Student: DUF721 domain-containing protein, from bacteria, presents greasy helical side chains bordered by charged ones. How does a minibinder cover the grease without stranding those charges?

The target: MKSKRKKTKGFDSLSDILPNVINTFRHSPDEKLLQVFEIWNQAVGESVSQNAQPSAFKGRLLLVEVNSSVWMHQLQFLKEDIIRKINETMEEEVVEDIKFKIGTP

The starting binder: SNYFLYKILENIKNKFERVVDLIEDIVENEDLDEEEQEILEELIQITFDLIERALKLTNGKDPRLKRLYERLKRAKAKFLAKIAQ

Modelled complex:
Amino acid sequence: MKSKRKKTKGFDSLSDILPNVINTFRHSPDEKLLQVFEIWNQAVGESVSQNAQPSAFKGRLLLVEVNSSVWMHQLQFLKEDIIRKINETMEEEVVEDIKFKIGTP
Amino acid sequence: SNYFLYKILENIKNKFERVVDLIEDIVENEDLDEEEQEILEELIQITFDLIERALKLTNGKDPRLKRLYERLKRAKAKFLAKIAQ
Repeated sequence: MKSKRKKTKGFDSLSDILPNVINTFRHSPDEKLLQVFEIWNQAVGESVSQNAQPSAFKGRLLLVEVNSSVWMHQLQFLKEDIIRKINETMEEEVVEDIKFKIGTP
Repeated sequence: SNYFLYKILENIKNKFERVVDLIEDIVENEDLDEEEQEILEELIQITFDLIERALKLTNGKDPRLKRLYERLKRAKAKFLAKIAQ
């Protein structure tokens, strides 16, 4: 059995630090948002994707920026279908709700 | 028009760099027990998967992502060589 001299960042052992890094990586809002960007066109279709795009996650709330009030009102009716399509494609309950906001001039 | 995607990619590249730095430091400077080796291998694999996804979204053209990928590839090779001893 090898004697080990460890030098870890901070005061914890690597067996404590590394799982926390992995968990943070897996649950990062930025990583989840990137995954949603990847499938966005598939989930909402070409026409919607030209007029609406994901902008942030706040927990399991997906923020979507929309370029007009007409599109925002139409997407409210499609909200549950969009959530379902995203979560099915992800095979995970990533999105609980969507909040639409207008990116106006 | 893809402002939010570019912002997210910048944040993610910064995170990738910090994690690749950590992996390189551990491989270079630490003796790992068997459990730690398994966890580091998992972290390396997850980091590869995420960098590859980001490369796909940038059509393989992002030079920072390319450099991070190659750094991680070298770090993995050093890791595997170290645990084979």

Tutor: We can weigh that edit by edit. Structures and binding effects here are computed, not measured, and may be mistaken.

Student: Binder Phe4 rests on target Phe37, Ser55 and Glu65, and binder Ile39 on target Leu18 and Pro19. Real talk, is Phe4Lys + Ile39Met bad news for binding?

Tutor: No, the prediction is neutral, so the starting design remains the current lead. Lys4 gives up Phe37 and Ser55 but forms a salt bridge with Glu65, perhaps an even trade. Met39 keeps the same partners.

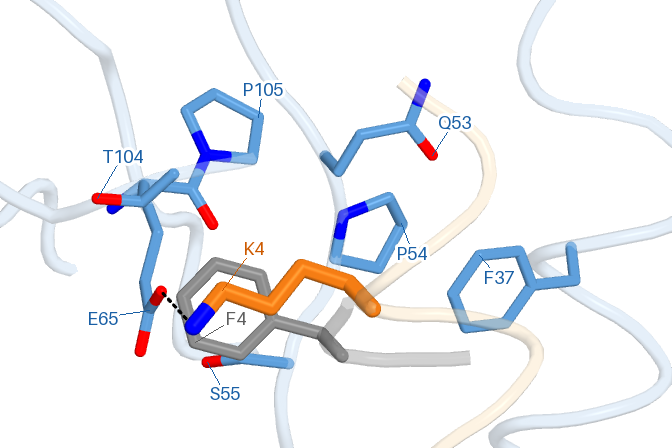
Phe4Lys near target Phe37, Ser55 and Glu65, with the old side chain gray, the new orange and target residues blue. Dashes in these pictures mark polar contacts in a single prediction; the description keeps to bonds found in a majority of the models.

Student: Ile8 nestles among target Asp30, Leu33, Leu34 and Phe37, while binder Glu30 touches target Leu14. Does Ile8His + Glu30Tyr bring stronger binding?

Tutor: No, predicted binding weakens. His8 hydrogen-bonds to the target's Ser55 backbone but leaves Asp30, Leu34 and Phe37; Tyr30 stays on Leu14. A polar ring may suit that greasy patch poorly.

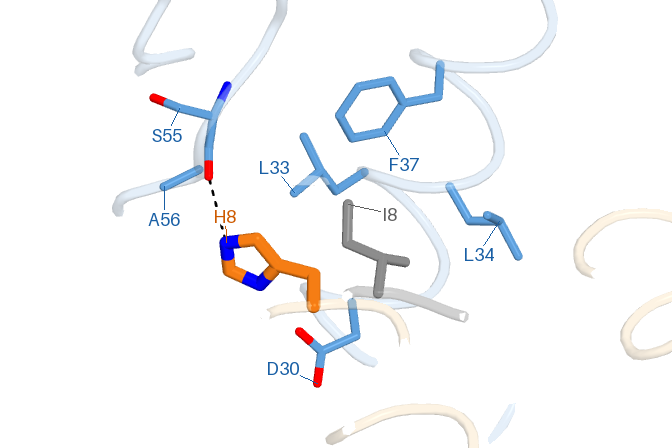
Ile8His near target Leu33, Leu34, Phe37 and Ser55.

Student: Binder Asp25 and Asp31 have no steady partners, and Ala54 grazes target Leu34. What happens with Asp25Ala + Asp31Glu + Ala54Ser?

Tutor: Binding likely stays put. Ala25 stays clear, Glu31 brushes target Lys4, and Ser54 still grazes Leu34, so the interface hardly changes.

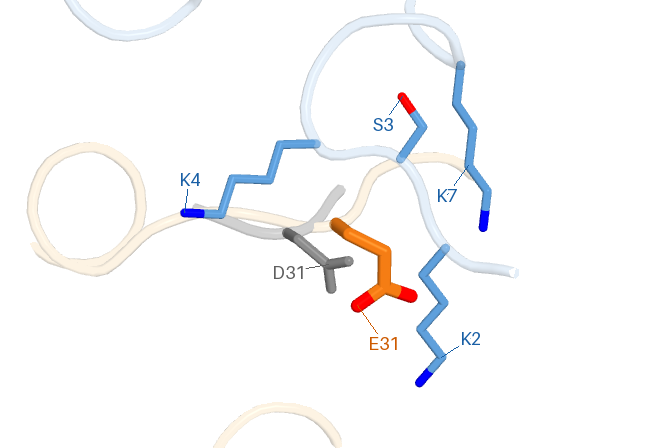
Asp31Glu near target Lys4 and Lys7.

Student: Leu5 leans on target Phe37, and Leu43 on target Val21, Ile22 and Phe25. Is Leu5Glu + Leu43Val a stronger or weaker binder?

Tutor: Weaker, by prediction, with no dependable bound structure. Either a charge beside Phe37 or valine's shorter reach could spoil the hydrophobic packing.

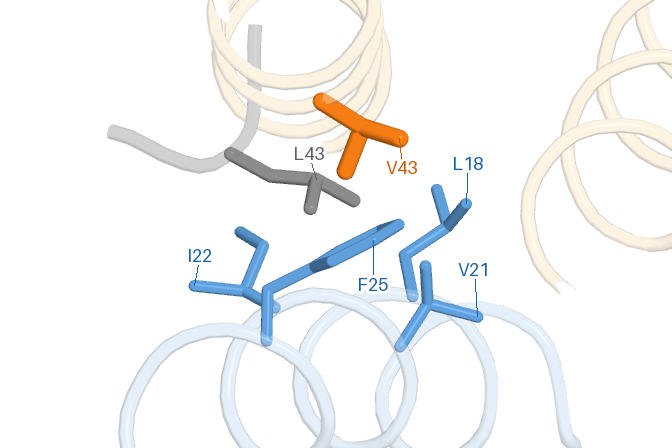
Leu43Val near target Val21, Ile22 and Phe25.

Student: Leu9 contacts target Leu34, and binder Glu30 target Leu14. Tell me plainly whether Leu9Met + Glu30Ala helps or harms.

Tutor: It harms predicted binding, and the docking becomes uncertain. Alanine may be too short to cover Leu14, but I can't separate that from the methionine's effect.

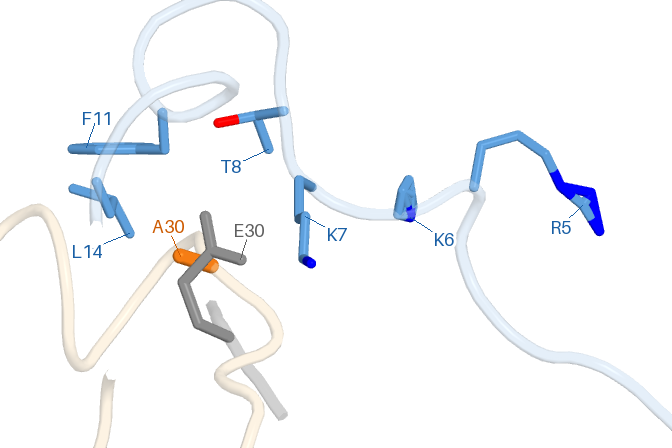
Glu30Ala near target Phe11 and Leu14.

Student: Ile12 sits against target Asp30 and Leu34; binder Lys7 and Leu80 lack steady contacts. Is Lys7Arg + Ile12Ala + Leu80Lys bad news?

Tutor: No, good news: predicted binding rises, making this the current lead. Arg7 skims target Ser55, Ala12 only brushes Leu34, and Lys80 stays away. Binder Arg53 now reaches Leu34, and binder Leu57 reaches target Phe37. Trimming position 12 may let the helices settle closer, though no edit is isolated.

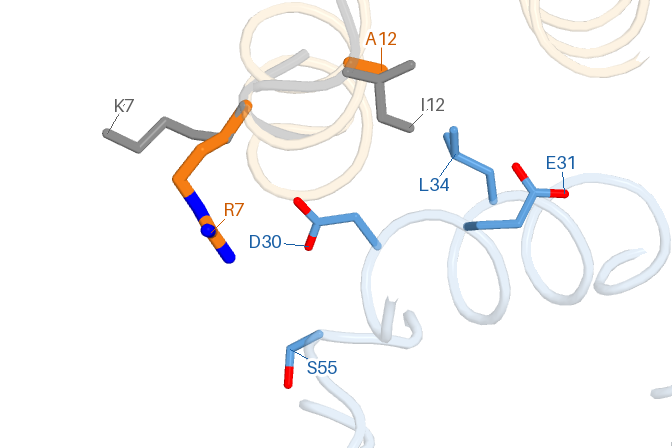
Ile12Ala and Lys7Arg near target Asp30, Leu34 and Ser55.

Student: Here Lys15 lightly touches target Phe25, Ser28 and Asp30, and Leu22 grazes target Leu18 and Val21. Does Lys15Thr + Leu22Ala strengthen binding?

Tutor: No, modelled binding weakens sharply, and no placement is trustworthy. Such light contacts hardly explain it; the shorter side chains may support the binder's own helix or core less well.

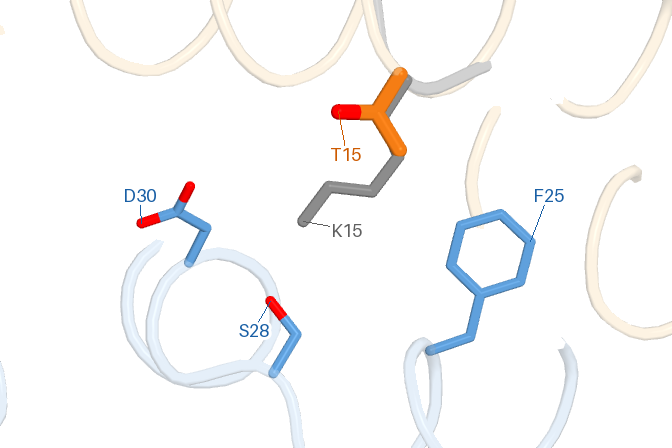
Lys15Thr, laid onto the earlier design's pose, near target Phe25, Ser28 and Asp30.

Student: Leu40, like Leu22, just skims target Leu18. What happens with Leu22Phe + Leu40Glu?

Tutor: Binding likely goes far down, with no clear docking. Phenylalanine could crowd the interface, and glutamate brings charge to an oily spot. Both shrinking and enlarging Leu22 accompany large losses, though never as lone edits.

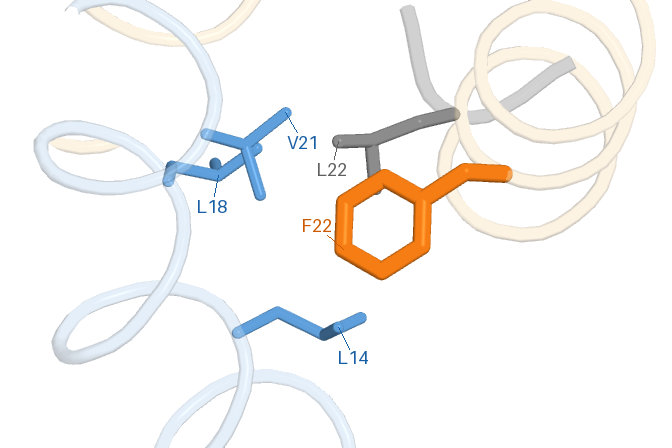
Leu22Phe near target Leu14, Leu18 and Val21.

Student: Glu42 lies on target Ile22 and pairs with target Arg26; Leu43 covers target Val21, Ile22 and Phe25. Is Glu42Pro + Leu43Val stronger or weaker?

Tutor: Much weaker in the prediction, with the binding mode unresolved. Proline removes the charge pair and probably disrupts the helix, while Leu43Val again appears in a losing mutant.

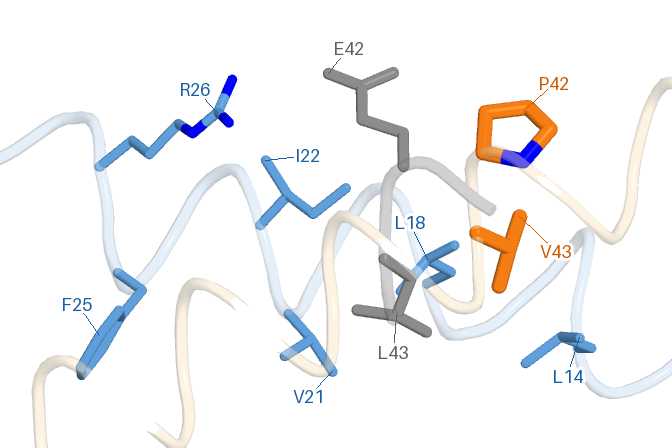
Leu43Val and Glu42Pro near target Ile22, Phe25 and Arg26.

Student: Ala12 brushes target Leu34, and Lys15 skims target Phe25, Ser28 and Asp30. Does Ala12Ser + Lys15Arg help or harm?

Tutor: Neither, really, as modelled. Ser12 hydrogen-bonds to target Glu31. Arg15 lies on Phe25, hydrogen-bonds to Ser28 and forms salt bridges with Asp30 and Glu31. These bonds may merely repay the cost of displacing water, and the current lead stands.

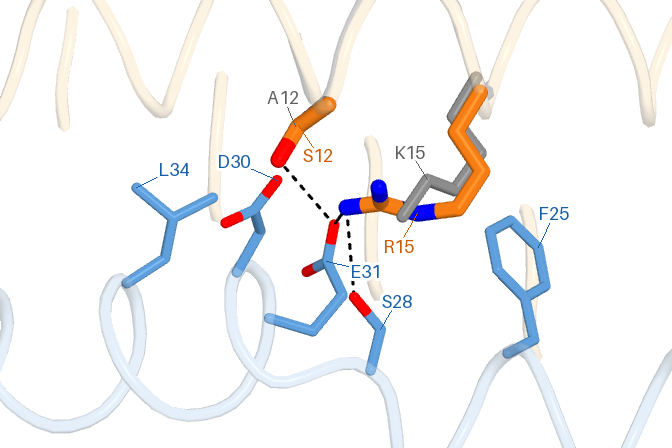
Lys15Arg and Ala12Ser near target Ser28, Asp30 and Glu31.

Student: Asn2 hydrogen-bonds to target Gln53, Leu5 rests on target Phe37, and Arg7 skims target Ser55. Is Asn2Asp + Leu5Ala + Arg7Gly bad news?

Tutor: Yes, predicted binding suffers badly, leaving no reliable complex. Alanine offers Phe37 little surface, glycine tends to loosen helices, and aspartate's side chain cannot donate a hydrogen bond. Any could contribute.

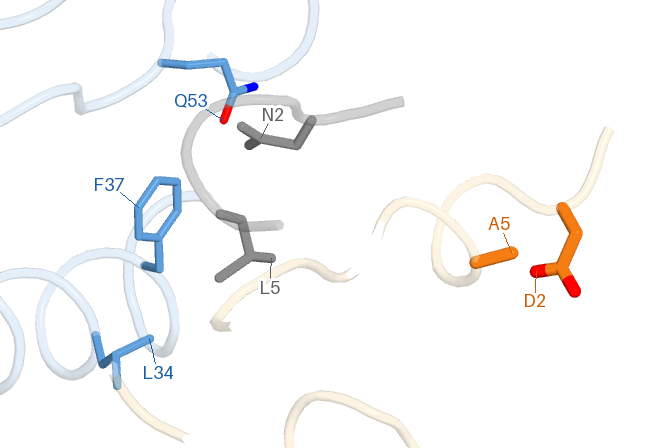
Leu5Ala and Asn2Asp, laid onto the earlier design's pose, near target Phe37 and Gln53.

Student: Ile8 now touches target Asp30, Leu33 and Leu34, while Asn11 only grazes that Asp30. Does Ile8Phe + Asn11Arg bring stronger binding?

Tutor: Yes, stronger binding is predicted, and this becomes the current lead. Phe8 keeps those partners and adds target Phe37, Arg11 pairs with Asp30, and binder Lys15 gains hydrogen bonds to target Thr24. Unlike histidine, the nonpolar ring spans the whole patch; it and the neighboring charge pair may both help.

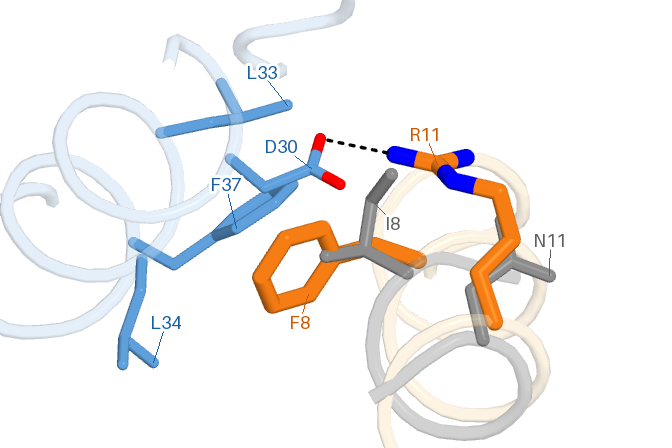
Ile8Phe and Asn11Arg near target Asp30, Leu33, Leu34 and Phe37.

Student: Phe4 now lies over target Gln53, Ser55 and Glu65, and binder Asp33 has no steady partner. What happens with Phe4Pro + Asp33Thr?

Tutor: Binding likely goes far up, so this takes over as the current lead. Pro4 keeps those partners, Thr33 holds nothing, and binder Arg7 gains a salt bridge to Glu65. Proline often suits a helix's first turn, and its compactness may make room for Arg7. That is an inference, as the edits come together.

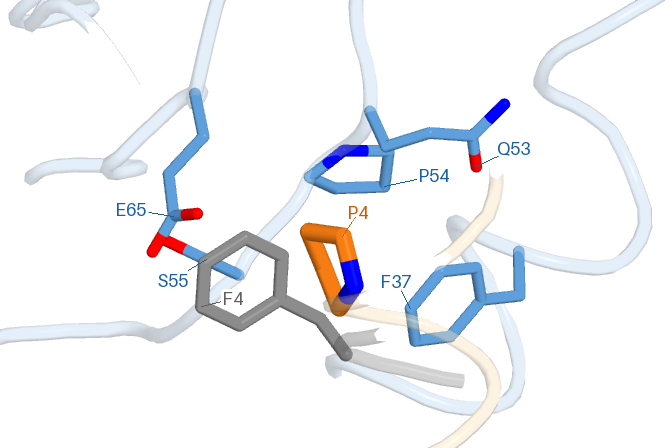
Phe4Pro near target Gln53, Ser55 and Glu65.

Student: Val19 meets target Val21 and Phe25, and Leu50 also meets Phe25. Is Val19Met + Leu50Ser stronger or weaker than the current lead?

Tutor: Weaker, the prediction says. Both retain their partners and Ser50 hydrogen-bonds to target Glu31, but binder Lys15 leaves target Thr24. Serine may cover Phe25 less well, or methionine may fit awkwardly.

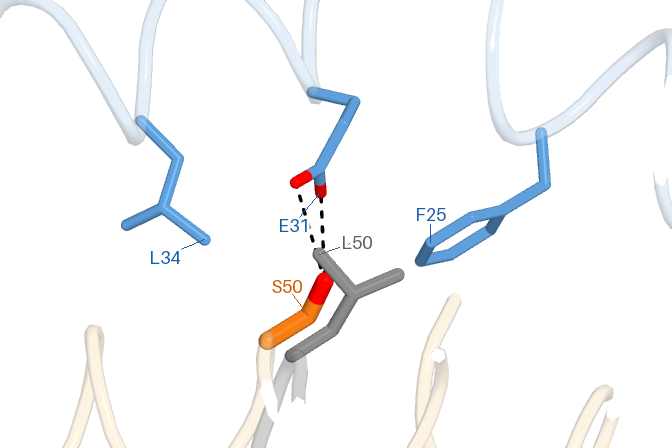
Leu50Ser near target Phe25, Glu31 and Leu34.

Student: Take the same Val19, against target Val21 and Phe25, and the unpartnered Thr33. Does Val19Met + Thr33Asp help or harm?

Tutor: It harms computed binding. Asp33 pairs with target Lys9, but Met19 has no steady contact, and binder Lys15 swaps target Thr24 for Asp30. Since both mutants with Val19Met lose ground, compact valine probably fits better.

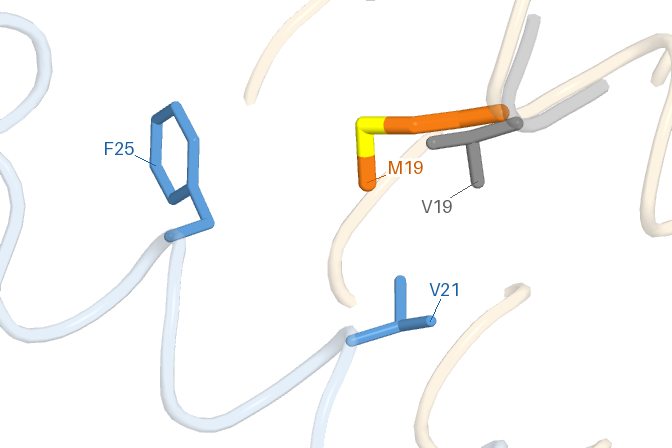
Val19Met near target Val21 and Phe25.

Student: Phe8 spans target Asp30, Leu33, Leu34 and Phe37; Leu43 covers target Val21, Ile22 and Phe25. Is Phe8Tyr + Leu43Tyr bad news?

Tutor: Yes, predicted binding suffers heavily, and no convincing arrangement emerges. Either tyrosine could bury a hydroxyl without a partner, and position 43 may lack room for a ring.

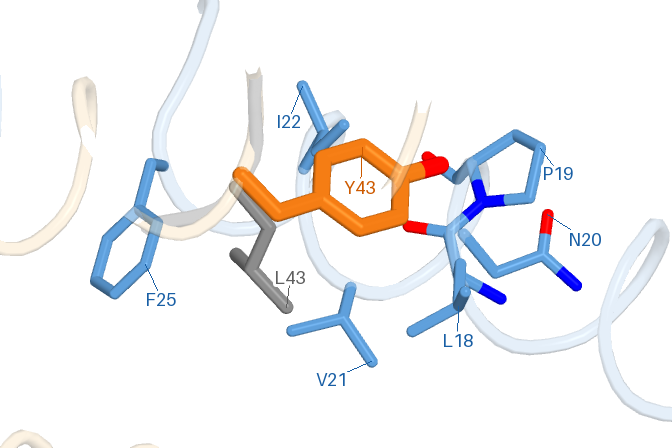
Leu43Tyr, laid onto the earlier design's pose, near target Val21, Ile22 and Phe25.

Student: Thr33 holds nothing, and Thr47 just grazes target Phe25. Does Thr33Asp + Thr47Val bring stronger binding?

Tutor: No, predicted binding matches the current lead's. Asp33 finds no steady partner, and Val47 settles on Phe25 while a few contacts elsewhere fade. Tolerating aspartate again hints that Phe4Pro drives the earlier large gain, unless Val47 masks a loss.

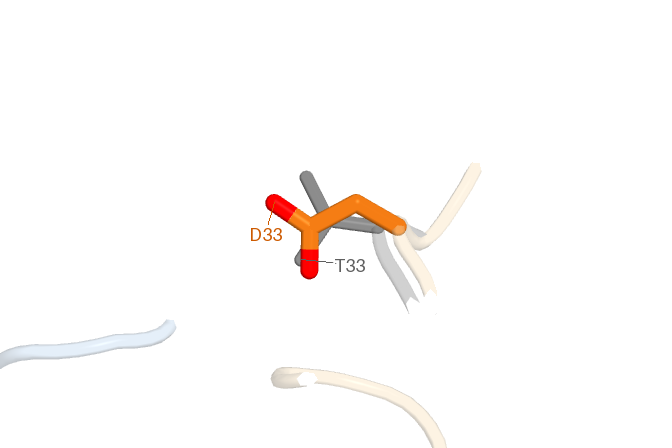
Thr33Asp, with no target residue close enough to draw.

Student: Lys15 hydrogen-bonds to target Thr24 and lies on target Phe25, while Ile39 covers target Leu18 and Pro19. What happens with Lys15Arg + Ile39Leu?

Tutor: Binding likely stays put. Arg15 keeps Phe25 and trades Thr24 for target Ser28 and Asp30, while Leu39 retains its partners. Either long, positive side chain seems to serve, so the Thr24 bonds look replaceable.

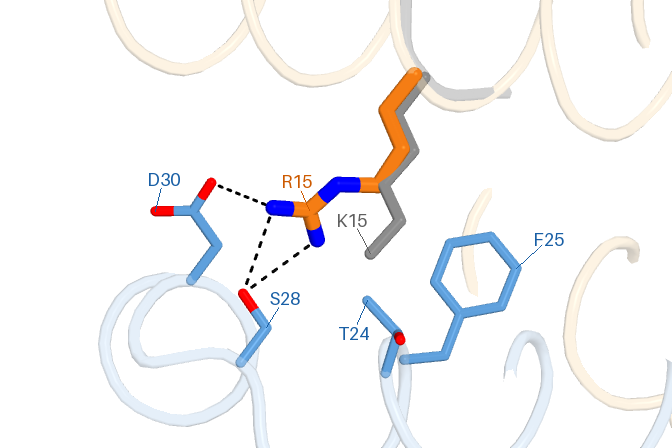
Lys15Arg near target Thr24, Phe25, Ser28 and Asp30.

Student: Tyr6 has no steady contact, and Ile39 rests on target Leu18 and Pro19. Is Tyr6Gln + Ile39Leu stronger or weaker?

Tutor: Neither, about on par in the prediction. Gln6 stays off the target and Leu39 covers the same residues, suggesting that a similar-sized hydrophobe is enough there.

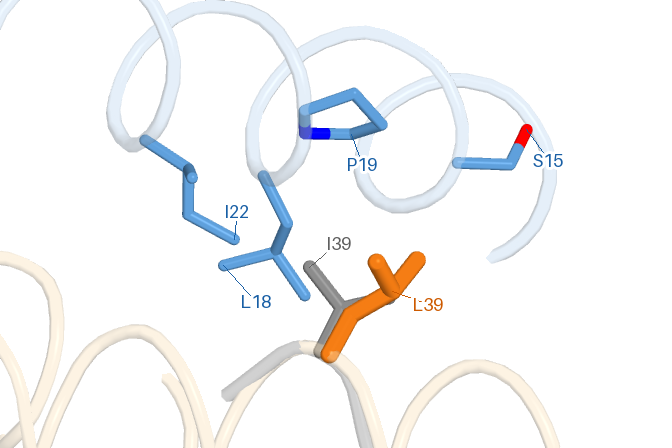
Ile39Leu near target Leu18, Pro19 and Ile22.

Student: Which design comes out best overall?

Tutor: The one carrying Phe4Pro + Lys7Arg + Ile8Phe + Asn11Arg + Ile12Ala + Asp33Thr + Leu80Lys. It is predicted to bind far better than the start, with a confidently modelled interface.

Its sequence: SNYPLYRFLERAKNKFERVVDLIEDIVENEDLTEEEQEILEELIQITFDLIERALKLTNGKDPRLKRLYERLKRAKAKFKAKIAQ

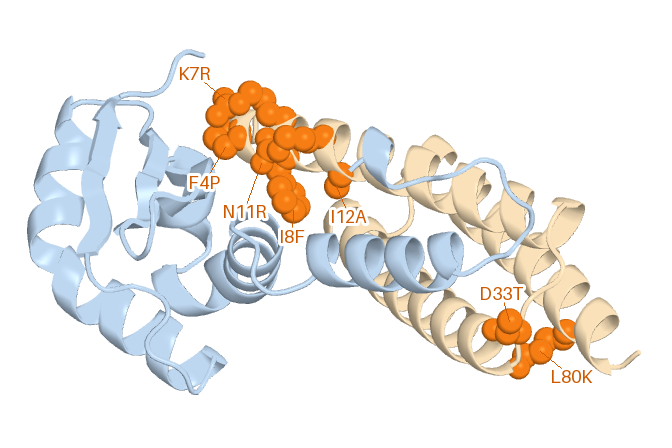
The final complex, with the target pale blue, the binder pale orange and side chains that differ from the start as orange spheres.

Student: So what does this target want from a binder?

Tutor: The predictions favor close nonpolar cover on two patches. Binder Leu5, Phe8 and Leu57 cover the one around target Phe37. Binder Phe16, Val19, Leu43, Ile46 and Leu50 surround target Phe25, with Ile26, Ile39 and Leu40 extending that patch over target Leu18. Position 39 also accepts leucine or methionine.

At the edges they favor complementary charges: binder Arg7 with target Glu65, Arg11 with target Asp30, Glu42 with target Arg26, and Arg53 with target Glu31 and Glu38. They also favor proline at binder position 4, a small residue at 12, and lysine or arginine at 15.

With the caveat that the edits come in groups, they argue against polar groups at binder positions 5, 8, 40 and 50, shortening Leu5, resizing Leu22 or Leu43, replacing Glu30, methionine at 19, and proline or glycine in mid-helix. Extra hydrogen bonds alone bring no dependable predicted gain, especially when they cost hydrophobic packing.